This target is an exonuclease domain-containing protein from Rhodobacterales, and the binder is a 73-residue minibinder. Proteins of this family typically trim nucleic acids from their ends. Everything here, structures and outcomes alike, is computed; nothing has been measured in an assay.

Target sequence: MRAQDFIFLDFEASSLSPQSWPIEAGAAWLDEKGNACSWSSLIRPAPAWPRSDWADAAENVHGIPQQELDHAPEAGRAAQELAGLLAGRTPVADAPEFDQRWLERLFAVRPGLDVPLIRDFNDVADEAFDGLVLDRLYEKLSRQPRPHRAGPDALRMARAFAHARAIATGQRG

Starting design: QNVEFGARNEYGYDRIDGLSDDALESMLLIMRSMLTPEQRERFDAVVAEARAAGLPNREILKRANEANEELLR

Predicted complex (target, then binder):
Amino acid sequence: MRAQDFIFLDFEASSLSPQSWPIEAGAAWLDEKGNACSWSSLIRPAPAWPRSDWADAAENVHGIPQQELDHAPEAGRAAQELAGLLAGRTPVADAPEFDQRWLERLFAVRPGLDVPLIRDFNDVADEAFDGLVLDRLYEKLSRQPRPHRAGPDALRMARAFAHARAIATGQRG
Amino acid sequence: QNVEFGARNEYGYDRIDGLSDDALESMLLIMRSMLTPEQRERFDAVVAEARAAGLPNREILKRANEANEELLR
């Protein structure tokens, strides 16, 4: 698979409980020139999502008060936009057991959206790179700031992958 | 801020899981915050067992998440 065939996902969520729901989606990918692109959206909770499932500890990490979501794009619109970005790409996340749940919940608000299986970033990295190149990928990942917002956090993965790809193909990183 | 660098495995990785101790603790705190005191005892036992087994941070997280899902089912 080519590097541009992947799309890196991150979500912020109401909690980490099984009833948690997505509050922000972020996606990042590489264009044909290897440049990192990104998209993000806050998500106005769908009526069926349990607003009571809200962990203050999670809010302390992402910094998004629940009432701010009342002004966000509707969940159906966010779902449609993300689905368009996923088309033709393989989604990847660093903790897919959580992101898979939130992707499924988001896409469920719109009939007819297929929910792809999210690949584990570590598996994709291990399949694509080895040895010192793989070490450079994780070094690049670890050196980037973690603002705990979905767009920038997705972009961290895309940039680490691009860095490793450039080294592996003999391009300057 | 730096991601925690783990010990190298036999294949030369020293950052194999990419999840720092601080990130793991934050996620465990979030999960734990939604549990009753009785459920927390069960959750904490699962985490303690995974740590005693020397599992990497992402595997500890996986075990914790499985316990969290079972407890809140």

The site on the target mixes greasy and charged ground. L16, A57, A58, V61 and F98 offer nonpolar surface, with S15, S17, P18, D53, W54 and A55 close by. Around them sit the acids D94, E97 and D120 and the bases R101 and R146, with N122 and Y138 towards one side.

The starting binder meets this site mainly with two helices. On helix 1, M27 and M31 rest against the target's L16 and F98, I30 sits among S15, L16, A57 and A58, and M34 reaches S15, D53 and A55. On helix 3, R58 pairs with the acid D120 and hydrogen-bonds to the backbone of D94, L61 and N65 touch F98, N68 hydrogen-bonds to the backbone of L16, E69 pairs with R101 and touches P18, and L72 covers S17 and P18. In the loop before helix 1, Y13 touches L134 and R15 touches Y138. In each round, replacements are made in the working design, which changes only when a variant is predicted to be better.

The first round joins two replacements, Q1H/I30A. Binder Q1 lies in a loop with no lasting contact, while I30 fills the patch formed by the target's S15, L16, A57 and A58. Predicted binding is far weaker, and the working design stays. The model cannot place the variant reliably, so no new contacts can be read. Alanine probably leaves too little nonpolar surface at position 30, though the pair is not separated.

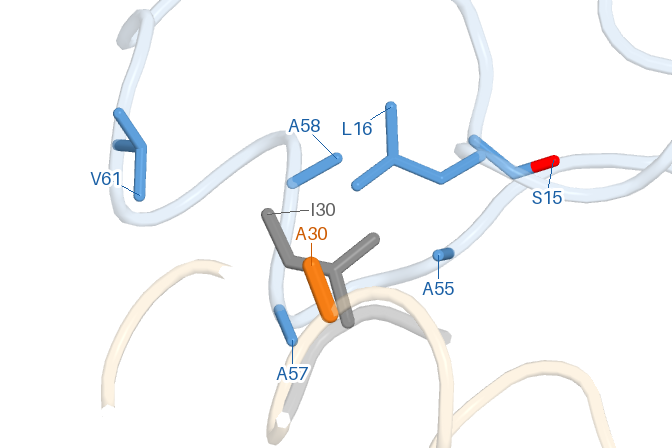
Close-up of I30A laid onto the earlier design's pose, with the old side chain gray, the new one orange and the target's S15, L16, A55, A57, A58 and V61 blue. Each close-up shows one of several predicted models, with close polar atoms joined by dashes; the discussion ignores those that don't recur across predictions.

Next comes M34Y alone, on helix 1, where M34 touches the target's S15, D53 and A55. The replacement is predicted to be neutral, and the working design is kept. Y34 touches S15, L16 and S17 and hydrogen-bonds to the backbone of L16 and S17, but gives up D53 and A55. Elsewhere, binder Y13 gains D135 and I30 loses S15. The new polar contacts may simply offset what is lost.

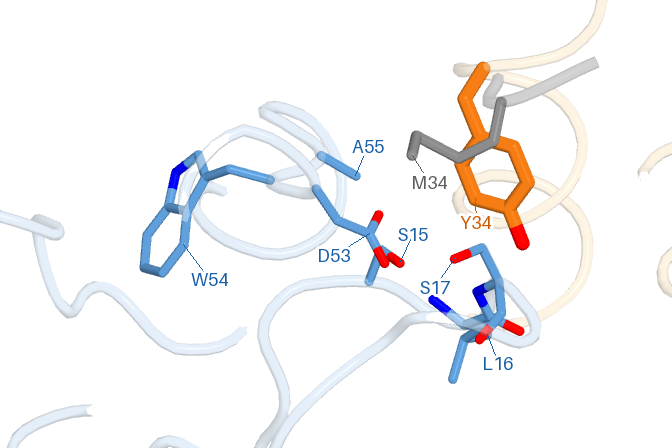
Close-up of M34Y, with the target's S15, L16, S17, D53, W54 and A55.

The third round is M31L/M34Q, two neighbours on helix 1. M31 lies against the target's L16 and F98; M34 covers S15, D53 and A55. The pair is predicted to be severely damaging and is not carried forward. No trustworthy pose emerges. Glutamine is more polar than methionine and may suit this surface less well, but the two changes cannot be told apart.

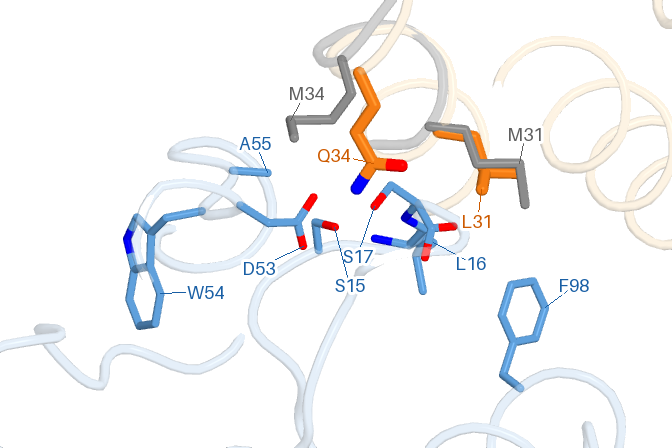
Close-up of M31L and M34Q laid onto the earlier design's pose, with the target's S15, L16, S17, D53, W54, A55 and F98.

Now helix 3: N65H, at a position where asparagine touches the target's F98. This variant scores below the working design, which therefore stands. Its placement is too uncertain to show what H65 touches. Histidine is bulkier than asparagine, so crowding near F98 is one possible reason.

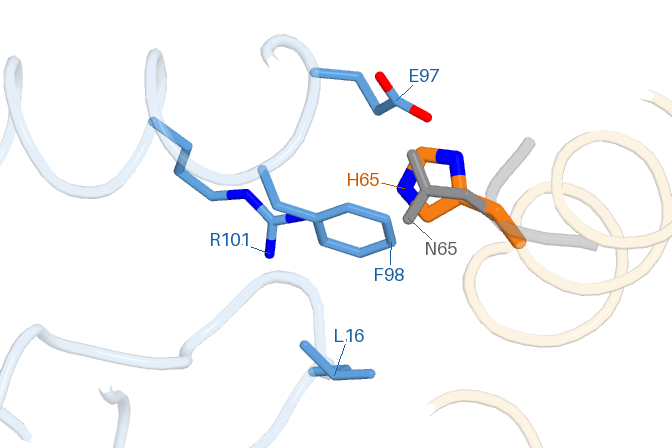
Close-up of N65H, with the target's L16, E97, F98 and R101.

The following round is R58Q/L61E, also on helix 3. R58 pairs with the target's D120 and hydrogen-bonds to the backbone of D94, while L61 rests on F98. Together the replacements are predicted to be highly deleterious, and neither is retained. The pose is unreliable. The likely problem is charge: the pair removes a positive side chain and adds a negative one on a stretch facing acids, although the share of each is unknown.

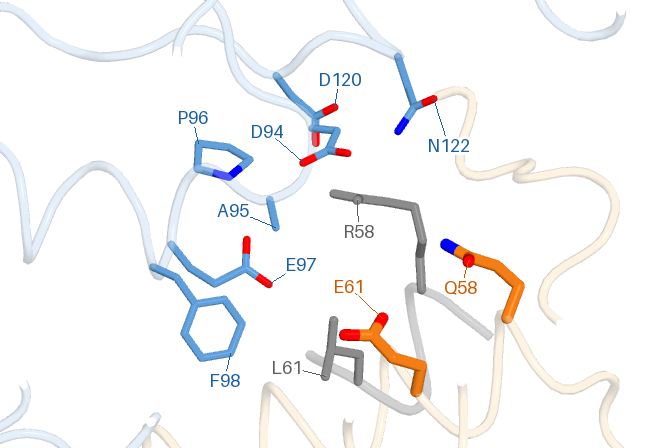
Close-up of R58Q and L61E laid onto the earlier design's pose, with the target's D94, A95, P96, E97, F98, D120 and N122.

Position 34 returns with M34W, again replacing the methionine that touches the target's S15, D53 and A55. Predicted binding is weaker, and the methionine remains. No contacts can be assigned to W34 with confidence. Tyrosine is tolerated here, so aromaticity alone is not the obstacle; the still larger tryptophan may be too big.

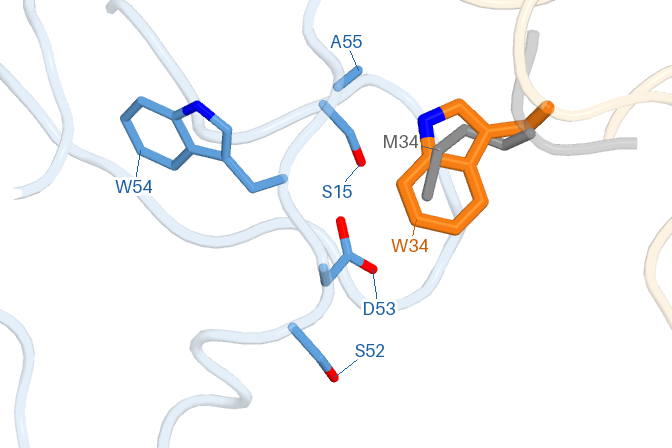
Close-up of M34W, with the target's S15, S52, D53, W54 and A55.

I16V/M31Q pairs a loop residue without a lasting contact, I16, with M31, which lies against the target's L16 and F98. The outcome is predicted to be very harmful, so the working design is unchanged. The model again gives no dependable pose. A polar glutamine facing two nonpolar target residues is a plausible cause, but I16V is not tested alone.

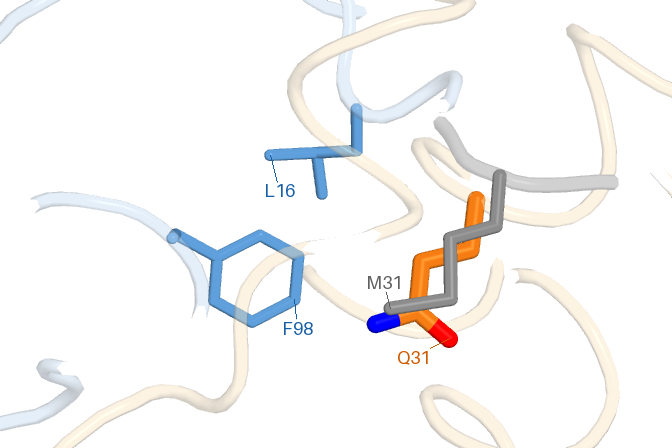
Close-up of M31Q laid onto the earlier design's pose, with the target's L16 and F98.

In the next round, N65F/E69F places two phenylalanines on helix 3. N65 touches the target's F98; E69 touches P18 and forms a salt bridge with R101. The variant scores far below the working design and is set aside. Its contacts cannot be read. Phenylalanine has no charge with which to answer R101, a probable cost at position 69, though N65F may also contribute.

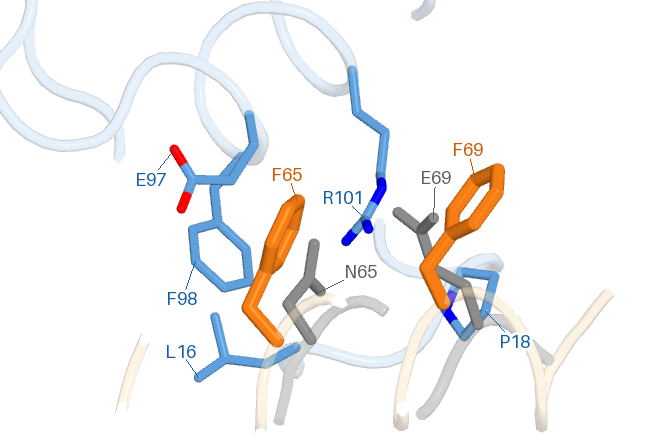
Close-up of N65F and E69F laid onto the earlier design's pose, with the target's L16, P18, E97, F98 and R101.

D14S/D17T moves to the loop before helix 1. D14 has no lasting contact, and D17 only grazes the target's N122. Predicted binding is far stronger, and both replacements enter the working design. Neither S14 nor T17 gains a lasting contact of its own; the one gain is binder M34 reaching W54. Removing two negative charges near an acid-rich surface may ease repulsion, but the contacts do not prove it or divide the credit.

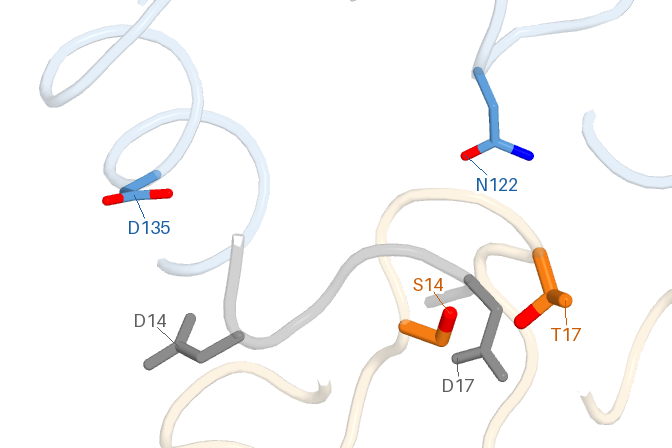
Close-up of D14S and D17T, with the target's N122 and D135.

From this new working design, Q1N/I30R changes the unattached Q1 and the buried I30, which still sits among the target's S15, L16, A57 and A58. The pair is predicted to be strongly damaging, and the working design holds. There is no reliable pose to inspect. A charged arginine is likely a poor match for the nonpolar part of this patch.

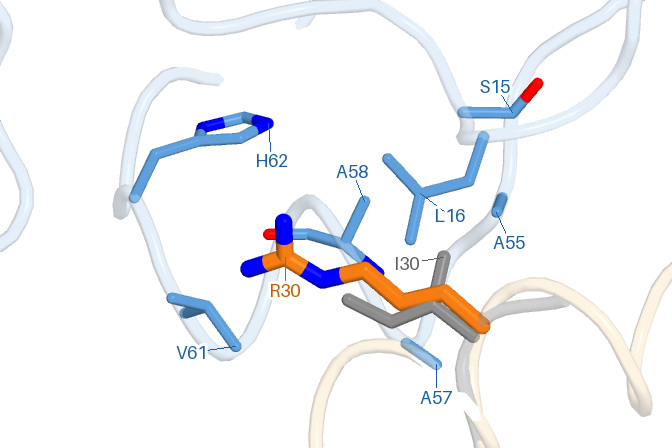
Close-up of I30R laid onto the earlier design's pose, with the target's S15, L16, A55, A57, A58, V61 and H62.

S26T is a single replacement on helix 1, where S26 just reaches the target's V61. It is predicted to be beneficial, and T26 joins the working design. The new side chain now makes a settled contact with V61. Threonine keeps serine's hydroxyl and adds a methyl group, which probably supplies the extra nonpolar contact.

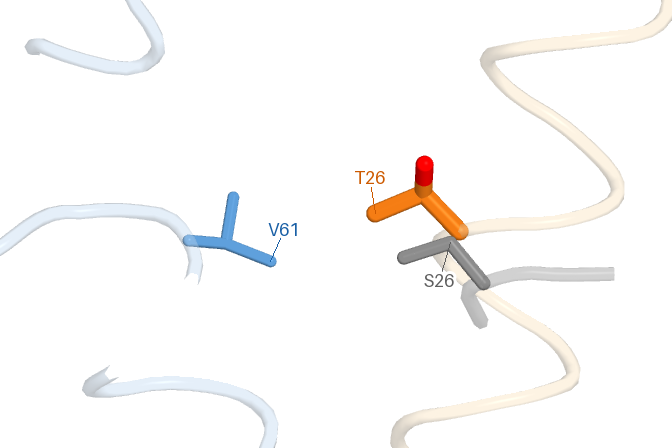
Close-up of S26T, with the target's V61.

F5L/I30L comes next. Loop residue F5 grazes the target's D135, and I30 holds its usual place against S15, L16, A57 and A58. The variant scores far below the working design and is dropped. L30 keeps L16, A57 and A58 but loses S15; L5 has no lasting contact. The pose shifts, with binder R15 gaining L134 and Y138 while T17 loses Y138 and T26 loses V61. Leucine matches isoleucine in size but not in shape, which may matter here.

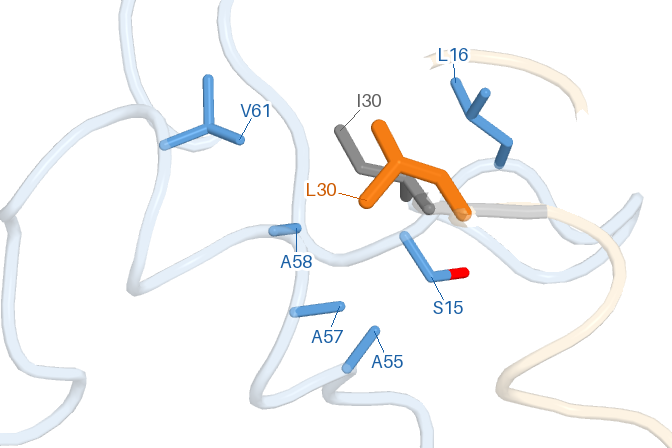
Close-up of I30L, with the target's S15, L16, A55, A57, A58 and V61.

F5K/I30F tests the same two positions, with F5 near the target's D135 and I30 on the S15, L16, A57 and A58 patch. Predicted binding is much weaker, and neither replacement is kept. The model does not place the complex with confidence. Phenylalanine is larger than isoleucine and may not fit, though F5K is not ruled out as a contributor.

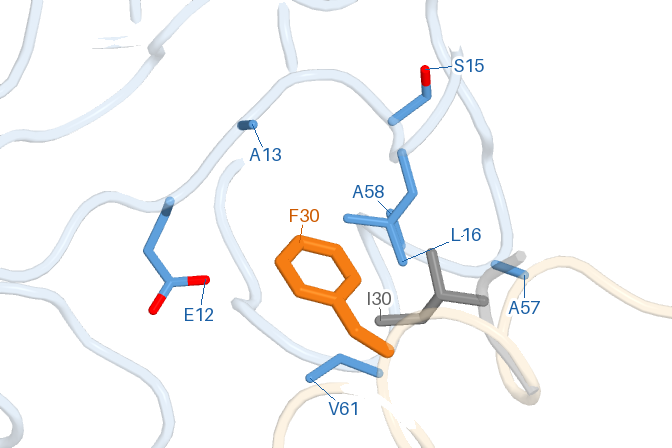
Close-up of I30F, with the target's E12, A13, S15, L16, A57, A58 and V61.

M27F/R58Y spans both helices. M27 touches the target's L16 and F98; R58 hydrogen-bonds to the backbone of D94 and, in the present working design, pairs with both E97 and D120. The combination is predicted to be deleterious, so the working design stays. F27 keeps both of its predecessor's contacts, whereas Y58 has none that last. The loss of arginine's positive charge is the likelier cause, but the pair is not separated.

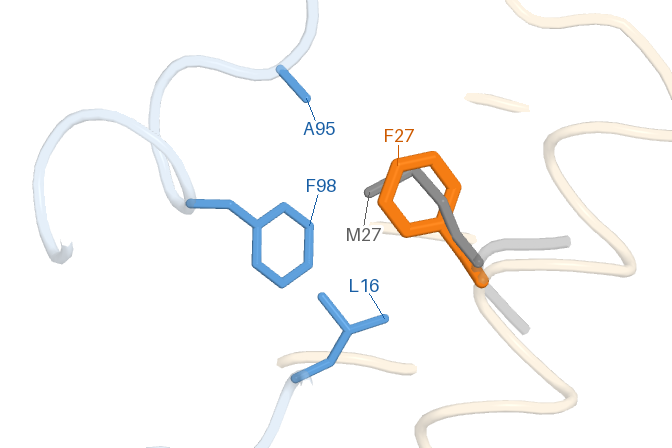
Close-up of M27F, with the target's L16, A95 and F98.

L19M/N68Q combines a loop residue with no lasting contact, L19, and helix 3's N68, which hydrogen-bonds to the backbone of the target's L16. The pair is predicted to be advantageous, and both replacements are carried forward. Q68 preserves the hydrogen bond, M19 gains nothing visible, and binder L72 even loses S17. The contacts do not explain the improvement, nor show which replacement brings it.

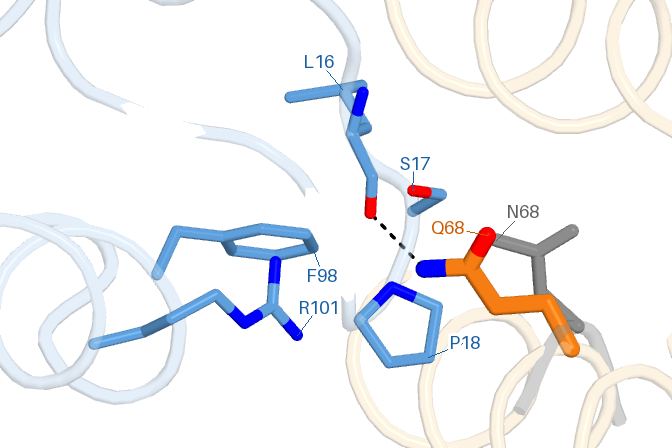
Close-up of N68Q, with the target's L16, S17, P18, F98 and R101.

G18E/K62I follows. Loop residue G18 skims the target's Y138 and R146, and helix 3's K62 skims E97. This variant scores below the working design, which is retained. E18 now rests on Y138 but lies close to D94, an acid like itself; I62 still only skims E97. The pose shifts and binder R58 loses A95. Repulsion between E18 and D94 is a reasonable suspect, with K62I unresolved.

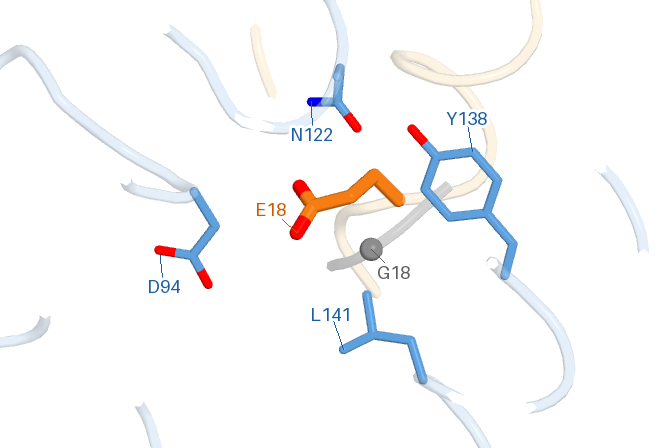
Close-up of G18E, with the target's D94, N122, Y138 and L141.

M19D changes the loop methionine that has no lasting contact with the target. It is predicted to be harmful, and M19 stays. Yet D19 touches R146 and forms salt bridges with R146 and R156. The pose shifts as well, and binder R58 loses its contact with A95 and its salt bridge with E97. The new charge pairs may not repay that loss.

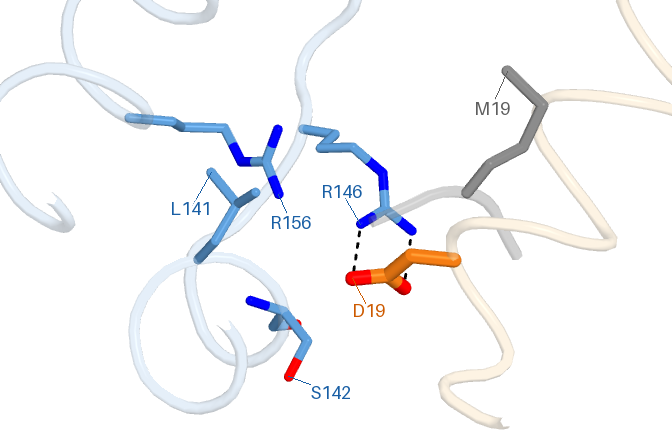
Close-up of M19D, with the old binder laid onto the new pose and the target's L141, S142, R146 and R156.

S20A/I30P replaces S20, a loop residue without a lasting contact, and I30, still set against the target's S15, L16, A57 and A58. Predicted binding is far weaker, and the working design is unchanged. P30 keeps L16, A57 and A58 but not S15; A20 touches nothing lasting, and binder Y13 gains Y138. Proline tends to disrupt helices, a likely cost in the middle of helix 1.

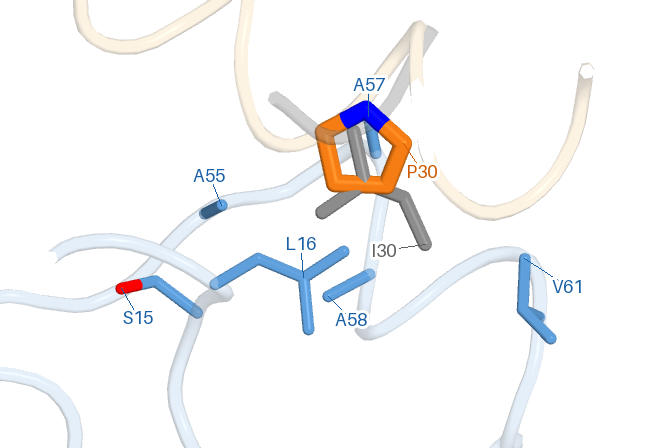
Close-up of I30P, with the target's S15, L16, A55, A57, A58 and V61.

The best design overall therefore carries D14S, D17T, L19M, S26T and N68Q, and its predicted binding is far stronger than the starting design's.

Final design: QNVEFGARNEYGYSRITGMSDDALETMLLIMRSMLTPEQRERFDAVVAEARAAGLPNREILKRANEAQEELLR

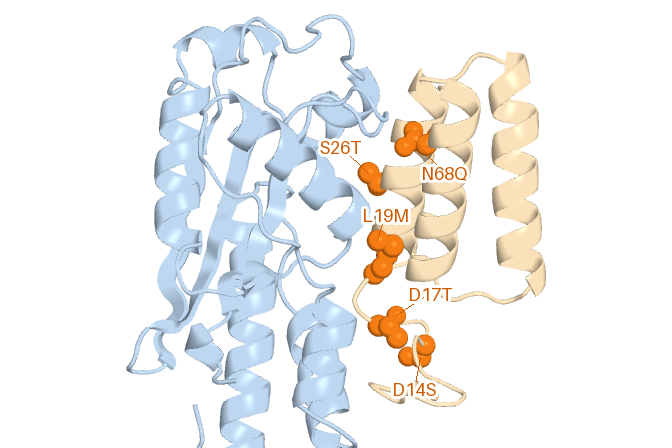
The whole final complex, with the target pale blue, the binder pale orange and the side chains that differ from the start shown as orange spheres.

What does this target want from a binder? The predictions favor a nonpolar face on helix 1. Isoleucine at position 30 is the most consistent preference: alanine, arginine, leucine, phenylalanine and proline all come out far worse, though each arrives with a second replacement. Methionine suits 27 and 31, against the target's L16 and F98; the evidence at 31 comes only from pairs, and phenylalanine at 27 keeps the contacts in a losing pair. Position 34 accepts methionine or tyrosine but not tryptophan. At 26, threonine is favored over serine for its contact with V61.

On helix 3, the predictions favor arginine at 58, facing the acids E97 and D120, and glutamic acid at 69, facing R101. Leucine at 61 and asparagine at 65 suit F98; histidine at 65 is worse even alone. Glutamine at 68 keeps the hydrogen bond to L16's backbone, but its own benefit is unproven.

In the loop before helix 1, the predictions favor avoiding added negative charge. Losing D14 and D17 together helps greatly, while M19D hurts despite its new salt bridges, and G18E belongs to a losing pair. A new contact is worth having only if it leaves the rest of the interface in place.